A single glutamate, set in a strand amid largely apolar surface, gave this site its most distinctive feature: a fixed negative charge where most of the surroundings offered only packing. The protein bearing it was a Roadblock/LC7 domain-containing protein from a Chloroflexia bacterium, and the binder set against it was a 68-residue minibinder that met the target through two helices. All structures and all effects on binding described here were computed by a structure prediction model, not measured, and whether any of these designs truly binds is unknown.

Target sequence: MDTRLPDGNDKRTAVPRFLPPSLLMPNYQNRLRTIGRQLDLNGYRSIIVLQVDGGFIVRAVNRRTRKMELIEFSDADFPDRMIAATDARGDGERPESPSTLAPTGYEDMFRAIGRRLDHILARNVVIAEGQTALLVTGQKGEPDSGVEAFESVLDLIAITELLDEAFRLRASEQRTEERES

Starting binder sequence: MKKVDKEFAIEVLLRLIKIVKNNPDNSPEKRKKRMPFYSELFPEFDSDDPEVIEAEKELLKALEKKIK

A model of the two together, with the target as the first chain:
């Protein structure tokens, strides 16, 4: 059976169900990127991200005041488009991240993590930053899979590799989309 | 203030306990990486509260069972 449209013939029985990963955006990439940008702009460190119903609660230490703060991010507060998420910086300047695990900022790191979480259909996510590694945990797979936990402990080397992979994958996806348009 | 921080700490610890107990991937290399890291998290909660301390103990107990 040929996949060109028969769409085509009124019958959509053969529509492919697989899409490129960049088109399957359950939104962790955007939401975590946005959280990371806000953390960078406000100079936070020692981050713990807890996903709750309808959003995230982030515990962070304000570097200026040295106080521990809880910051709430409702799902209604995030950009909801993939294109907007590729450039959430605007004109703004941003302070250097105080974290040694995120030398280019939490925005880049959380964006790369969010992409991976979207690909595994993650839910109930916890991200916790320690001194030497980042813990990323949650459940994965379709919602009725209930007990498929995941746990990743990412040191700086693993984080760097994740960022490099994310960059290369986005560059490859852009070239593919440009050829197909 | 400390009460709100306690509730956050407990929820995080309870989720981590569930993850450790249900994680099917328990290779020796992963156990080595994660045990020290979990201990690093406890000072981040900065609590003398008995409930937080008990949750931390339960997390370590779950990690040790998987390591043997």
């Amino acid at each position: 059976m040929d996949t060109r449209l028969p769409d085509g013939n009124d019958k959509r029985t053969a529509v492919p169900r697989f899409l490129p990963p960049s088109l399957l955006m359950p939104n962790y990439q955007n939401r975590l990127r946005t959280i990371g940008r806000q953390l960078d702009l406000n100079g936070y460190r020692s981050i713990i991200v807890l996903q709750v119903d309808g959003g995230f609660i982030v515990r962070a230490v304000n570097r200026r005041t040295r106080k521990m703060e809880l910051i709430e991010f409702s799902d209604a507060d995030f950009p909801d488009r993939m294109i907007a998420a590729t450039d959430a910086r605007g004109d703004g300047e941003r302070p250097e991240s105080p974290s040694t695990l995120a030398p280019t900022g939490y925005e880049d790191m959380f964006r790369a993590i969010g992409r991976r979480l979207d690909h595994i259909l993650a839910r109930n996510v916890v991200i916790a930053e320690g001194q030497t590694a980042l813990l990323v945990t949650g459940q994965k797979g379709e919602p009725d899979s209930g007990v498929e936990a995941f746990e990743s402990v990412l040191d700086l080397i693993a984080i760097t590799e994740l960022l490099d992979e994310a960059f290369r994958l986005r560059a490859s996806e852009q070239r593919t989309e440009e050829r197909e348009s | 203030m400390k009460k709100v921080d306690k509730e956050f700490a407990i929820e995080v610890l309870l989720r981590l306990i569930k993850i450790v107990k249900n994680n099917p991937d328990n290779s020796p290399e992963k156990r080595k990486k994660r045990m020290p890291f979990y201990s690093e998290l406890f000072p981040e909660f900065d609590s003398d509260d008995p409930e937080v301390i008990e949750a931390e103990k339960e997390l370590l107990k779950a990690l040790e069972k998987k390591i043997k």

The glutamate is the target's E151. In the starting complex, the binder's R34 formed a salt bridge with it, while N23 and Y38 hydrogen-bonded to it. Elsewhere, the binder's F8 lay among the target's I48, L50, I57, R59 and L70, and its E44 paired with the target's R59. Each variant below was built on the parent sequence, meaning the best design up to that point.

The first variant was R15->L + K33->N. R15, on helix 1, packed on the target's L50 and V126 and its side chain hydrogen-bonded to the backbone of Q51; K33, on helix 2, had no steady contact. Upon R15->L + K33->N, the complex was predicted to form far less readily, and the parent sequence was kept. The model gave no trustworthy placement, so no new contacts could be read. Leucine's inability to hydrogen-bond through its side chain may have contributed.

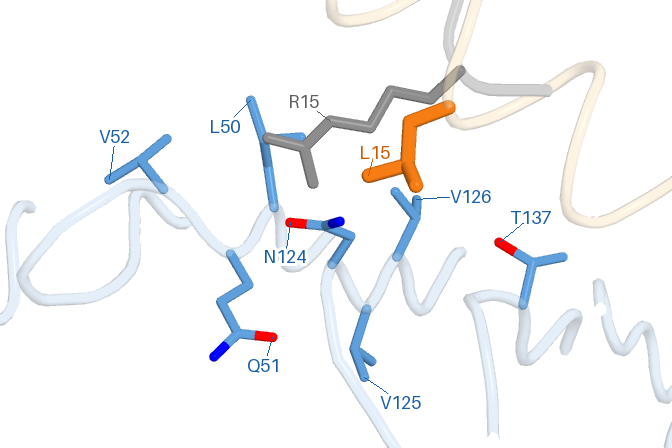
Close-up of R15->L laid onto the parent pose, with the old side chain in gray, the new one in orange and target residues including L50, Q51 and V126 in blue. Only one of the repeated predictions is pictured each time, with dashes for its possible hydrogen bonds; a bond that most other predictions lack is treated as absent in the text.

The next variant, N23->L + E44->Q, altered the loop after helix 1 and the far part of helix 2. N23 hydrogen-bonded to the target's E151; E44 made a salt bridge with R59, and its backbone a hydrogen bond to the same residue. Evaluated with both mutations, the binder was predicted to bind far more weakly than the parent sequence, which stayed in place. The pose was unreliable. Glutamine is neutral and cannot form the salt bridge, a likely cost, though the pair was not separated.

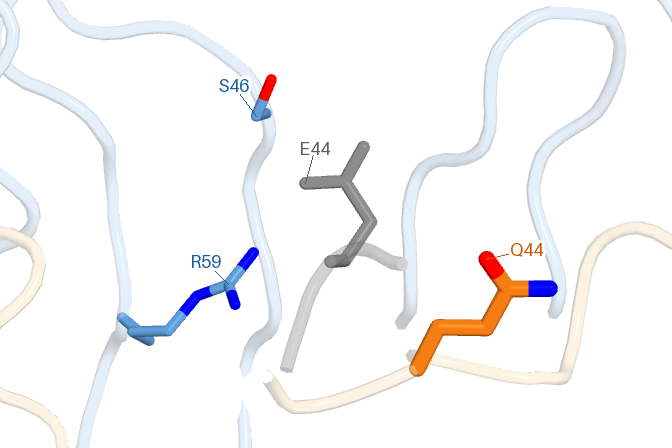
Close-up of E44->Q laid onto the parent pose, with the target's S46 and R59.

N22->D + L41->K followed. N22, at the end of helix 1, only grazed the target's V147 and A149, whereas L41, on helix 2, packed on A128. Probably, N22->D + L41->K left the binder holding the target far less tightly; the parent sequence was retained. No dependable interface emerged. Each mutation introduced a charge, and lysine's may have been poorly suited to the apolar contact at A128.

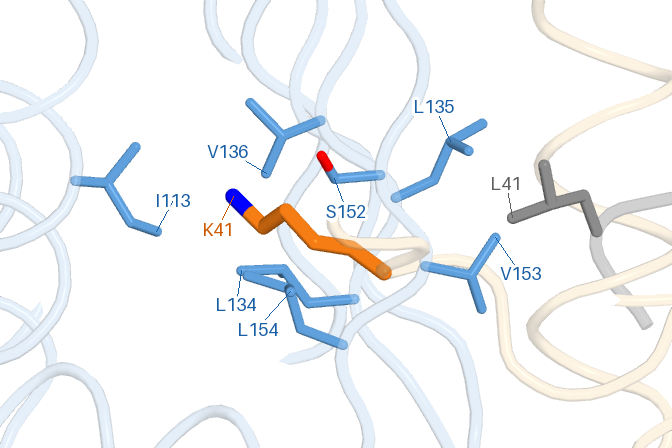
Close-up of L41->K laid onto the parent pose, with nearby target residues including L134, L135 and V153.

I19->V + N23->L changed neighboring positions. I19, on helix 1, packed on the target's T137, G138, A149 and E151; N23 held its hydrogen bond to E151. Upon I19->V + N23->L, the complex was predicted to form more readily, by a plain margin, and both mutations were carried forward. V19 kept T137, G138 and A149 but lost E151, while L23 packed on A149, F150 and E151. Leucine's larger apolar surface probably suited A149 and F150, although the separate contributions remained unknown.

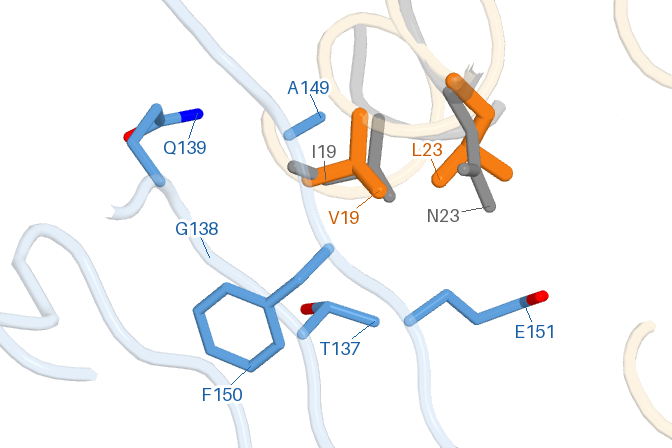
Close-up of I19->V + N23->L, with target residues T137, G138, A149, F150 and E151.

The new parent sequence was then given Y38->I + L41->I, both on helix 2. Y38 packed on the target's L135 and E151 and hydrogen-bonded to E151; L41 packed on A128. Evaluated with this pair, the binder was predicted to bind far more weakly than the parent sequence, so neither mutation was kept. I38 lost steady contact, while I41 touched A128 and L135. The pose shifted: R15 gained a hydrogen bond to the backbone of N124, but the E44 backbone bond to R59 and F45's packing on I48 vanished. Isoleucine's lack of a hydroxyl probably mattered at position 38.

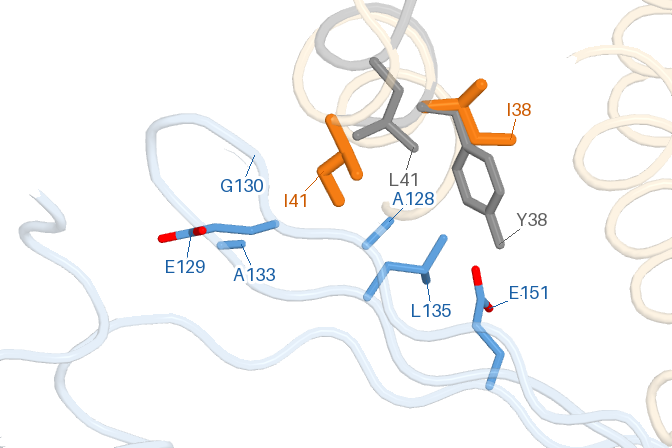
Close-up of Y38->I + L41->I, with target residues including A128, L135 and E151.

F8->Q + E44->K came next. F8, on helix 1, packed on the target's I48, L50, I57, R59 and L70, and E44 bonded to R59 as before. Probably, F8->Q + E44->K left the binder holding the target far less tightly, and the parent sequence stood. The predicted pose could not be trusted. A polar side chain among apolar residues and a lysine facing an arginine both looked unfavorable.

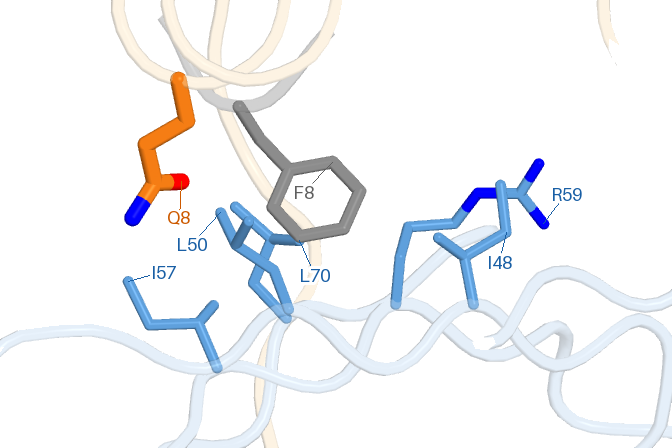
Close-up of F8->Q laid onto the parent pose, with the target's I48, L50, I57, R59 and L70.

R15->Q + E40->Q neutralized two charges. R15 made the contacts already described; E40, on helix 2, packed on the target's T132 and hydrogen-bonded through its side chain to T132 and to the backbones of Q131 and T132. Upon R15->Q + E40->Q, the complex was predicted to form far less readily, and the parent sequence was unchanged. No reliable contacts could be assigned. Glutamine can still hydrogen-bond, so the loss of charge, and at position 15 of length, may have been the problem.

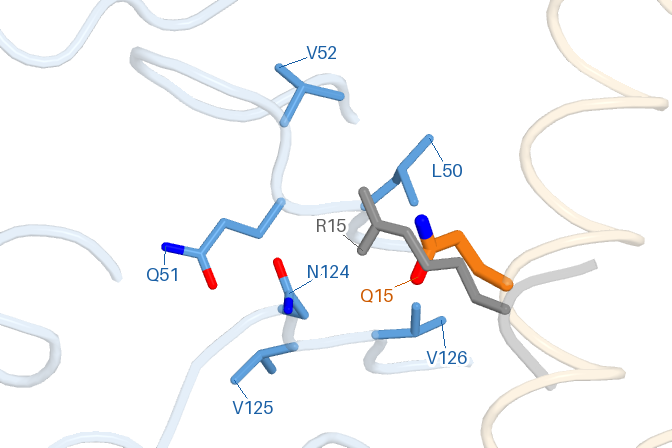
Close-up of R15->Q laid onto the parent pose, with target residues including L50, Q51 and V126.

L16->G + V19->I acted on helix 1, the second mutation restoring the starting residue. L16 packed on the target's L135 and T137, and V19 on T137, G138 and A149. Evaluated with both, the binder was predicted to bind far more weakly than the parent sequence, which was kept. The model settled on no credible pose. Glycine has no side chain with which to fill L16's place, a probable source of much of the loss.

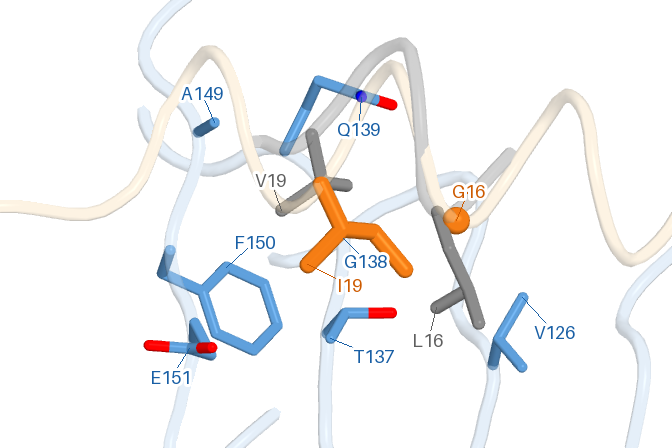
Close-up of L16->G + V19->I laid onto the parent pose, with target residues including T137, G138 and A149.

R34->E + F37->N altered helix 2. R34 packed on and salt-bridged the target's E151, while F37 packed on G130, A133, L134, L135 and V153. Probably, R34->E + F37->N left the binder holding the target far less tightly; neither mutation was adopted. The placement was too uncertain to interpret. Glutamate would be expected to repel E151, and asparagine to be a poor apolar substitute for phenylalanine.

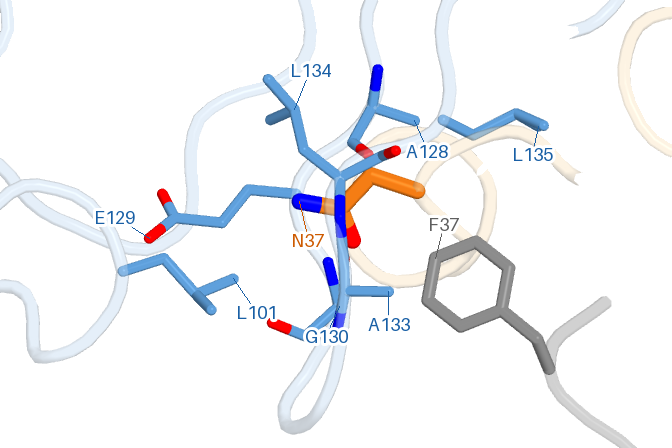
Close-up of F37->N laid onto the parent pose, with target residues including A133, L134 and L135.

R34->W + L41->V returned to the residue facing E151. R34 held its salt bridge there, and L41 its packing on A128. Upon R34->W + L41->V, the complex was predicted to form less readily, by a plain margin, and the parent sequence remained. W34 hydrogen-bonded to E151 and packed on E151 and V153, but V41 only grazed G130, and Y38 lost its contacts with E151. Tryptophan's neutral ring probably did not replace arginine's positive charge.

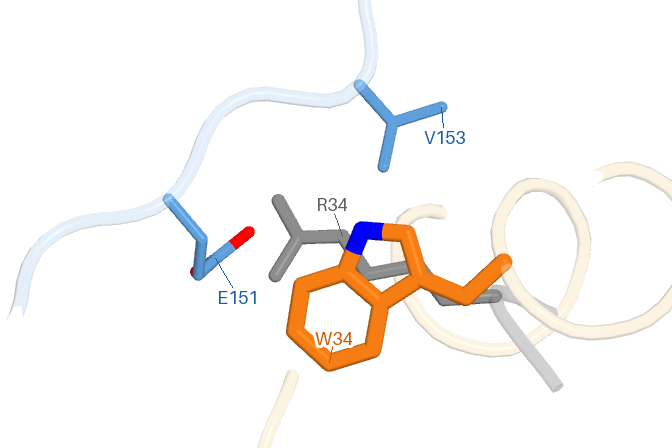
Close-up of R34->W, with the target's E151 and V153.

F8->L + E11->R altered helix 1. F8 kept its broad apolar contacts, and E11 packed on the target's L50. Evaluated with the two mutations, the binder was predicted to bind far more weakly than the parent sequence, which was retained. No usable pose resulted. Leucine is apolar but smaller than phenylalanine and not aromatic, so it may have filled the site less well; the charge reversal at position 11 could equally have contributed.

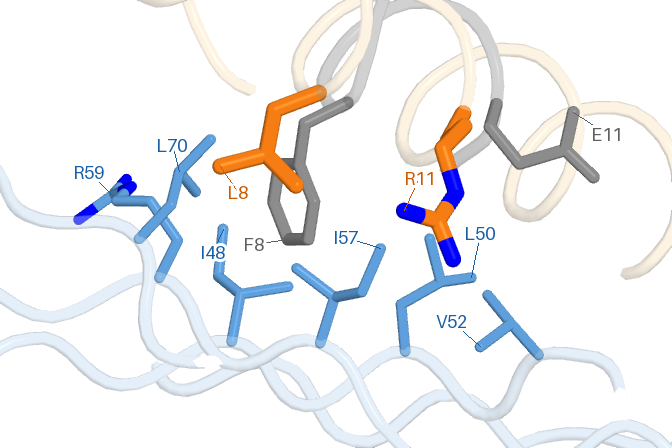
Close-up of F8->L + E11->R laid onto the parent pose, with target residues including L50, I57 and L70.

L23->M + F45->V tested two apolar replacements. L23 packed on the target's A149, F150 and E151, and F45, on helix 2, on I48. Probably, L23->M + F45->V left the binder holding the target far less tightly, and the parent sequence was kept. M23 retained only E151, and V45 had no steady contact; V19's packing on G138 and the E44–R59 salt bridge also disappeared. Valine was probably too small to replace phenylalanine.

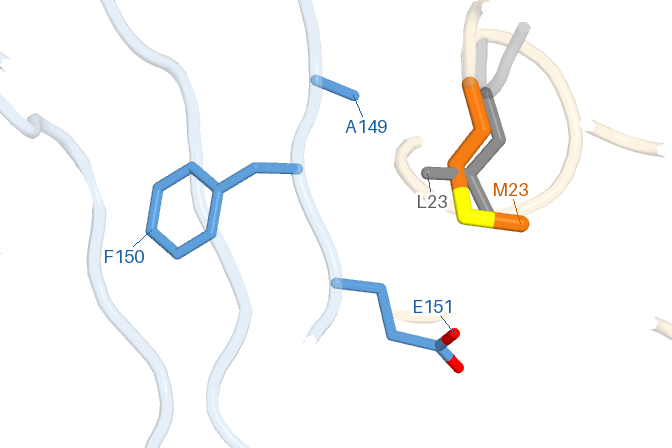
Close-up of L23->M, with the target's A149, F150 and E151.

L23->Q + L41->M again paired the loop with helix 2. L23 packed on A149, F150 and E151, and L41 on A128. Upon L23->Q + L41->M, the complex was predicted to form far less readily, leaving the parent sequence in place. Q23 merely grazed its former partners, and V19 lost G138 and A149. M41, by contrast, packed on both A128 and G130. Glutamine's polarity was the likelier liability, though this remains an inference.

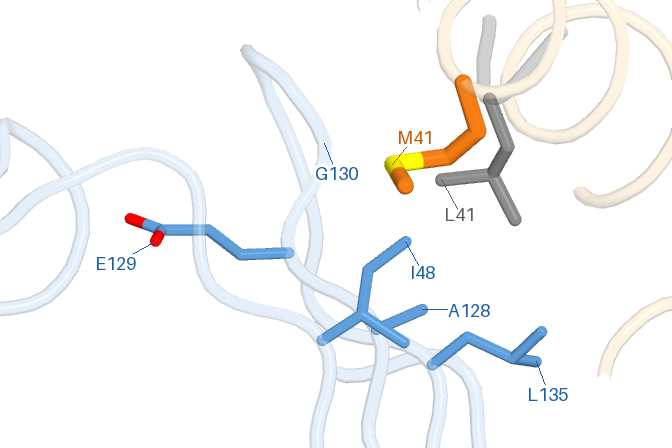
Close-up of L41->M, with target residues including A128, G130 and L135.

R34->I + Y38->H removed both partners of E151 on helix 2: R34 with its salt bridge, and Y38 with its hydrogen bond and its packing on L135 and E151. Evaluated with both, the binder was predicted to bind far more weakly than the parent sequence, so neither was kept. The model offered no firm pose. Isoleucine carries no charge to answer the glutamate, a probable part of the loss.

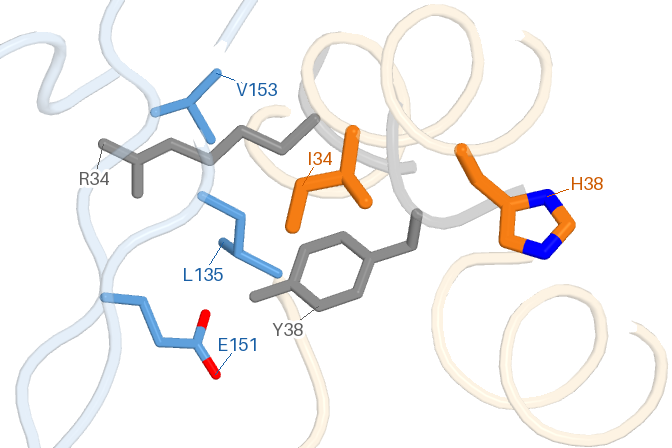
Close-up of R34->I + Y38->H, with the target's L135, E151 and V153.

D5->M + K30->A joined a position near the start of helix 1 to one on helix 2. D5 only grazed the target's L70, and K30 made no steady contact. Probably, D5->M + K30->A left the binder holding the target more tightly, by a plain margin, and both mutations entered the parent sequence. M5 packed on R59, M68, E69 and L70; E7 gained V15 and F18, and F8 gained F18. A30 still touched nothing steadily. Methionine's apolar side chain probably suited M68 and L70, but K30->A was not tested apart.

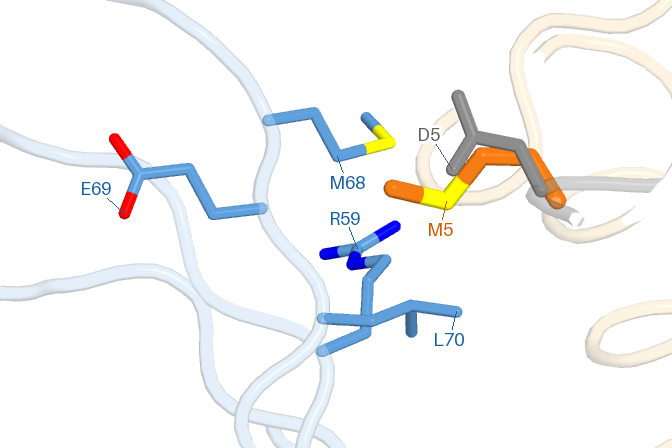
Close-up of D5->M, with the target's R59, M68, E69 and L70.

A9->E + E11->M, both on helix 1, came last. A9 had no steady contact, while E11 packed on the target's F18 and L50. Upon A9->E + E11->M, the complex was predicted to form far less readily, and the parent sequence was kept. E9 did form a salt bridge with R59, and R15 gained contacts with N124. M11, however, kept only L50, M5 lost E69, and E7 lost V15 and F18. The new salt bridge evidently did not offset the changes, but the contacts do not fully explain so large a drop.

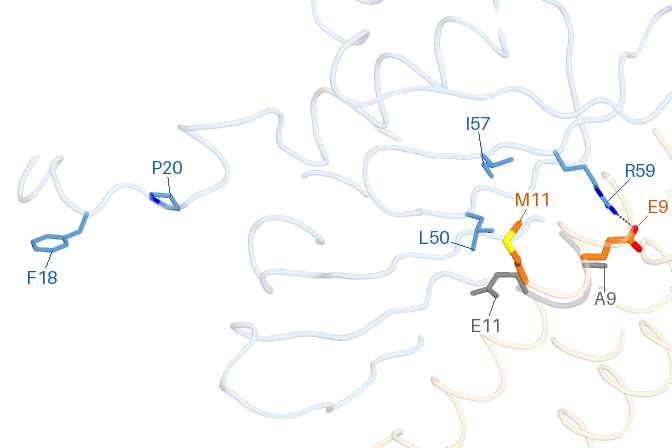
Close-up of A9->E + E11->M, with target residues including F18, L50 and R59.

The best design overall therefore carried D5->M, I19->V, N23->L and K30->A, and was predicted to bind far more strongly than the starting binder, through a confidently modelled interface.

Final binder sequence: MKKVMKEFAIEVLLRLIKVVKNLPDNSPEARKKRMPFYSELFPEFDSDDPEVIEAEKELLKALEKKIK

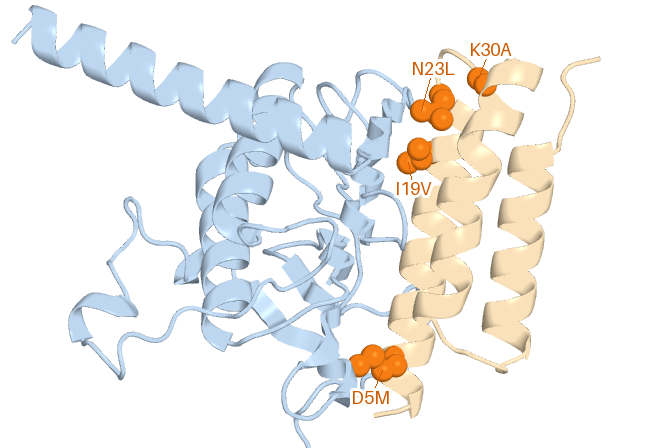
The whole final complex, with the target in pale blue, the binder in pale orange and the side chains that differ from the start as orange spheres.

Taken together, the predictions favored a binder with an apolar face on helix 1 and a few well-placed charges. V4, M5, F8, V12, L16 and V19 lay along the target's I48, L50, L70, L135, T137 and A149. Position 8 appeared to want a large aromatic side chain, since variants with glutamine or leucine there fared far worse, and position 23 favored leucine over the polar or more flexible alternatives tried. On helix 2, F37 and F45 supplied further apolar bulk, and L41 sat best as leucine.

Charge had to match its partner: a positive residue at 34 for the target's E151, a negative one at 44 for R59. R15, E40 and Y38 added hydrogen bonds that their tested replacements did not make up for, and E11 was best left alone. The predictions advised against like charges facing E151 or R59, polar groups in the apolar contacts, and small residues where leucine or phenylalanine packed. Because every variant carried two mutations, these lessons are strongest where several variants at one position agreed, as at 8, 15, 34, 38 and 44, and more tentative elsewhere.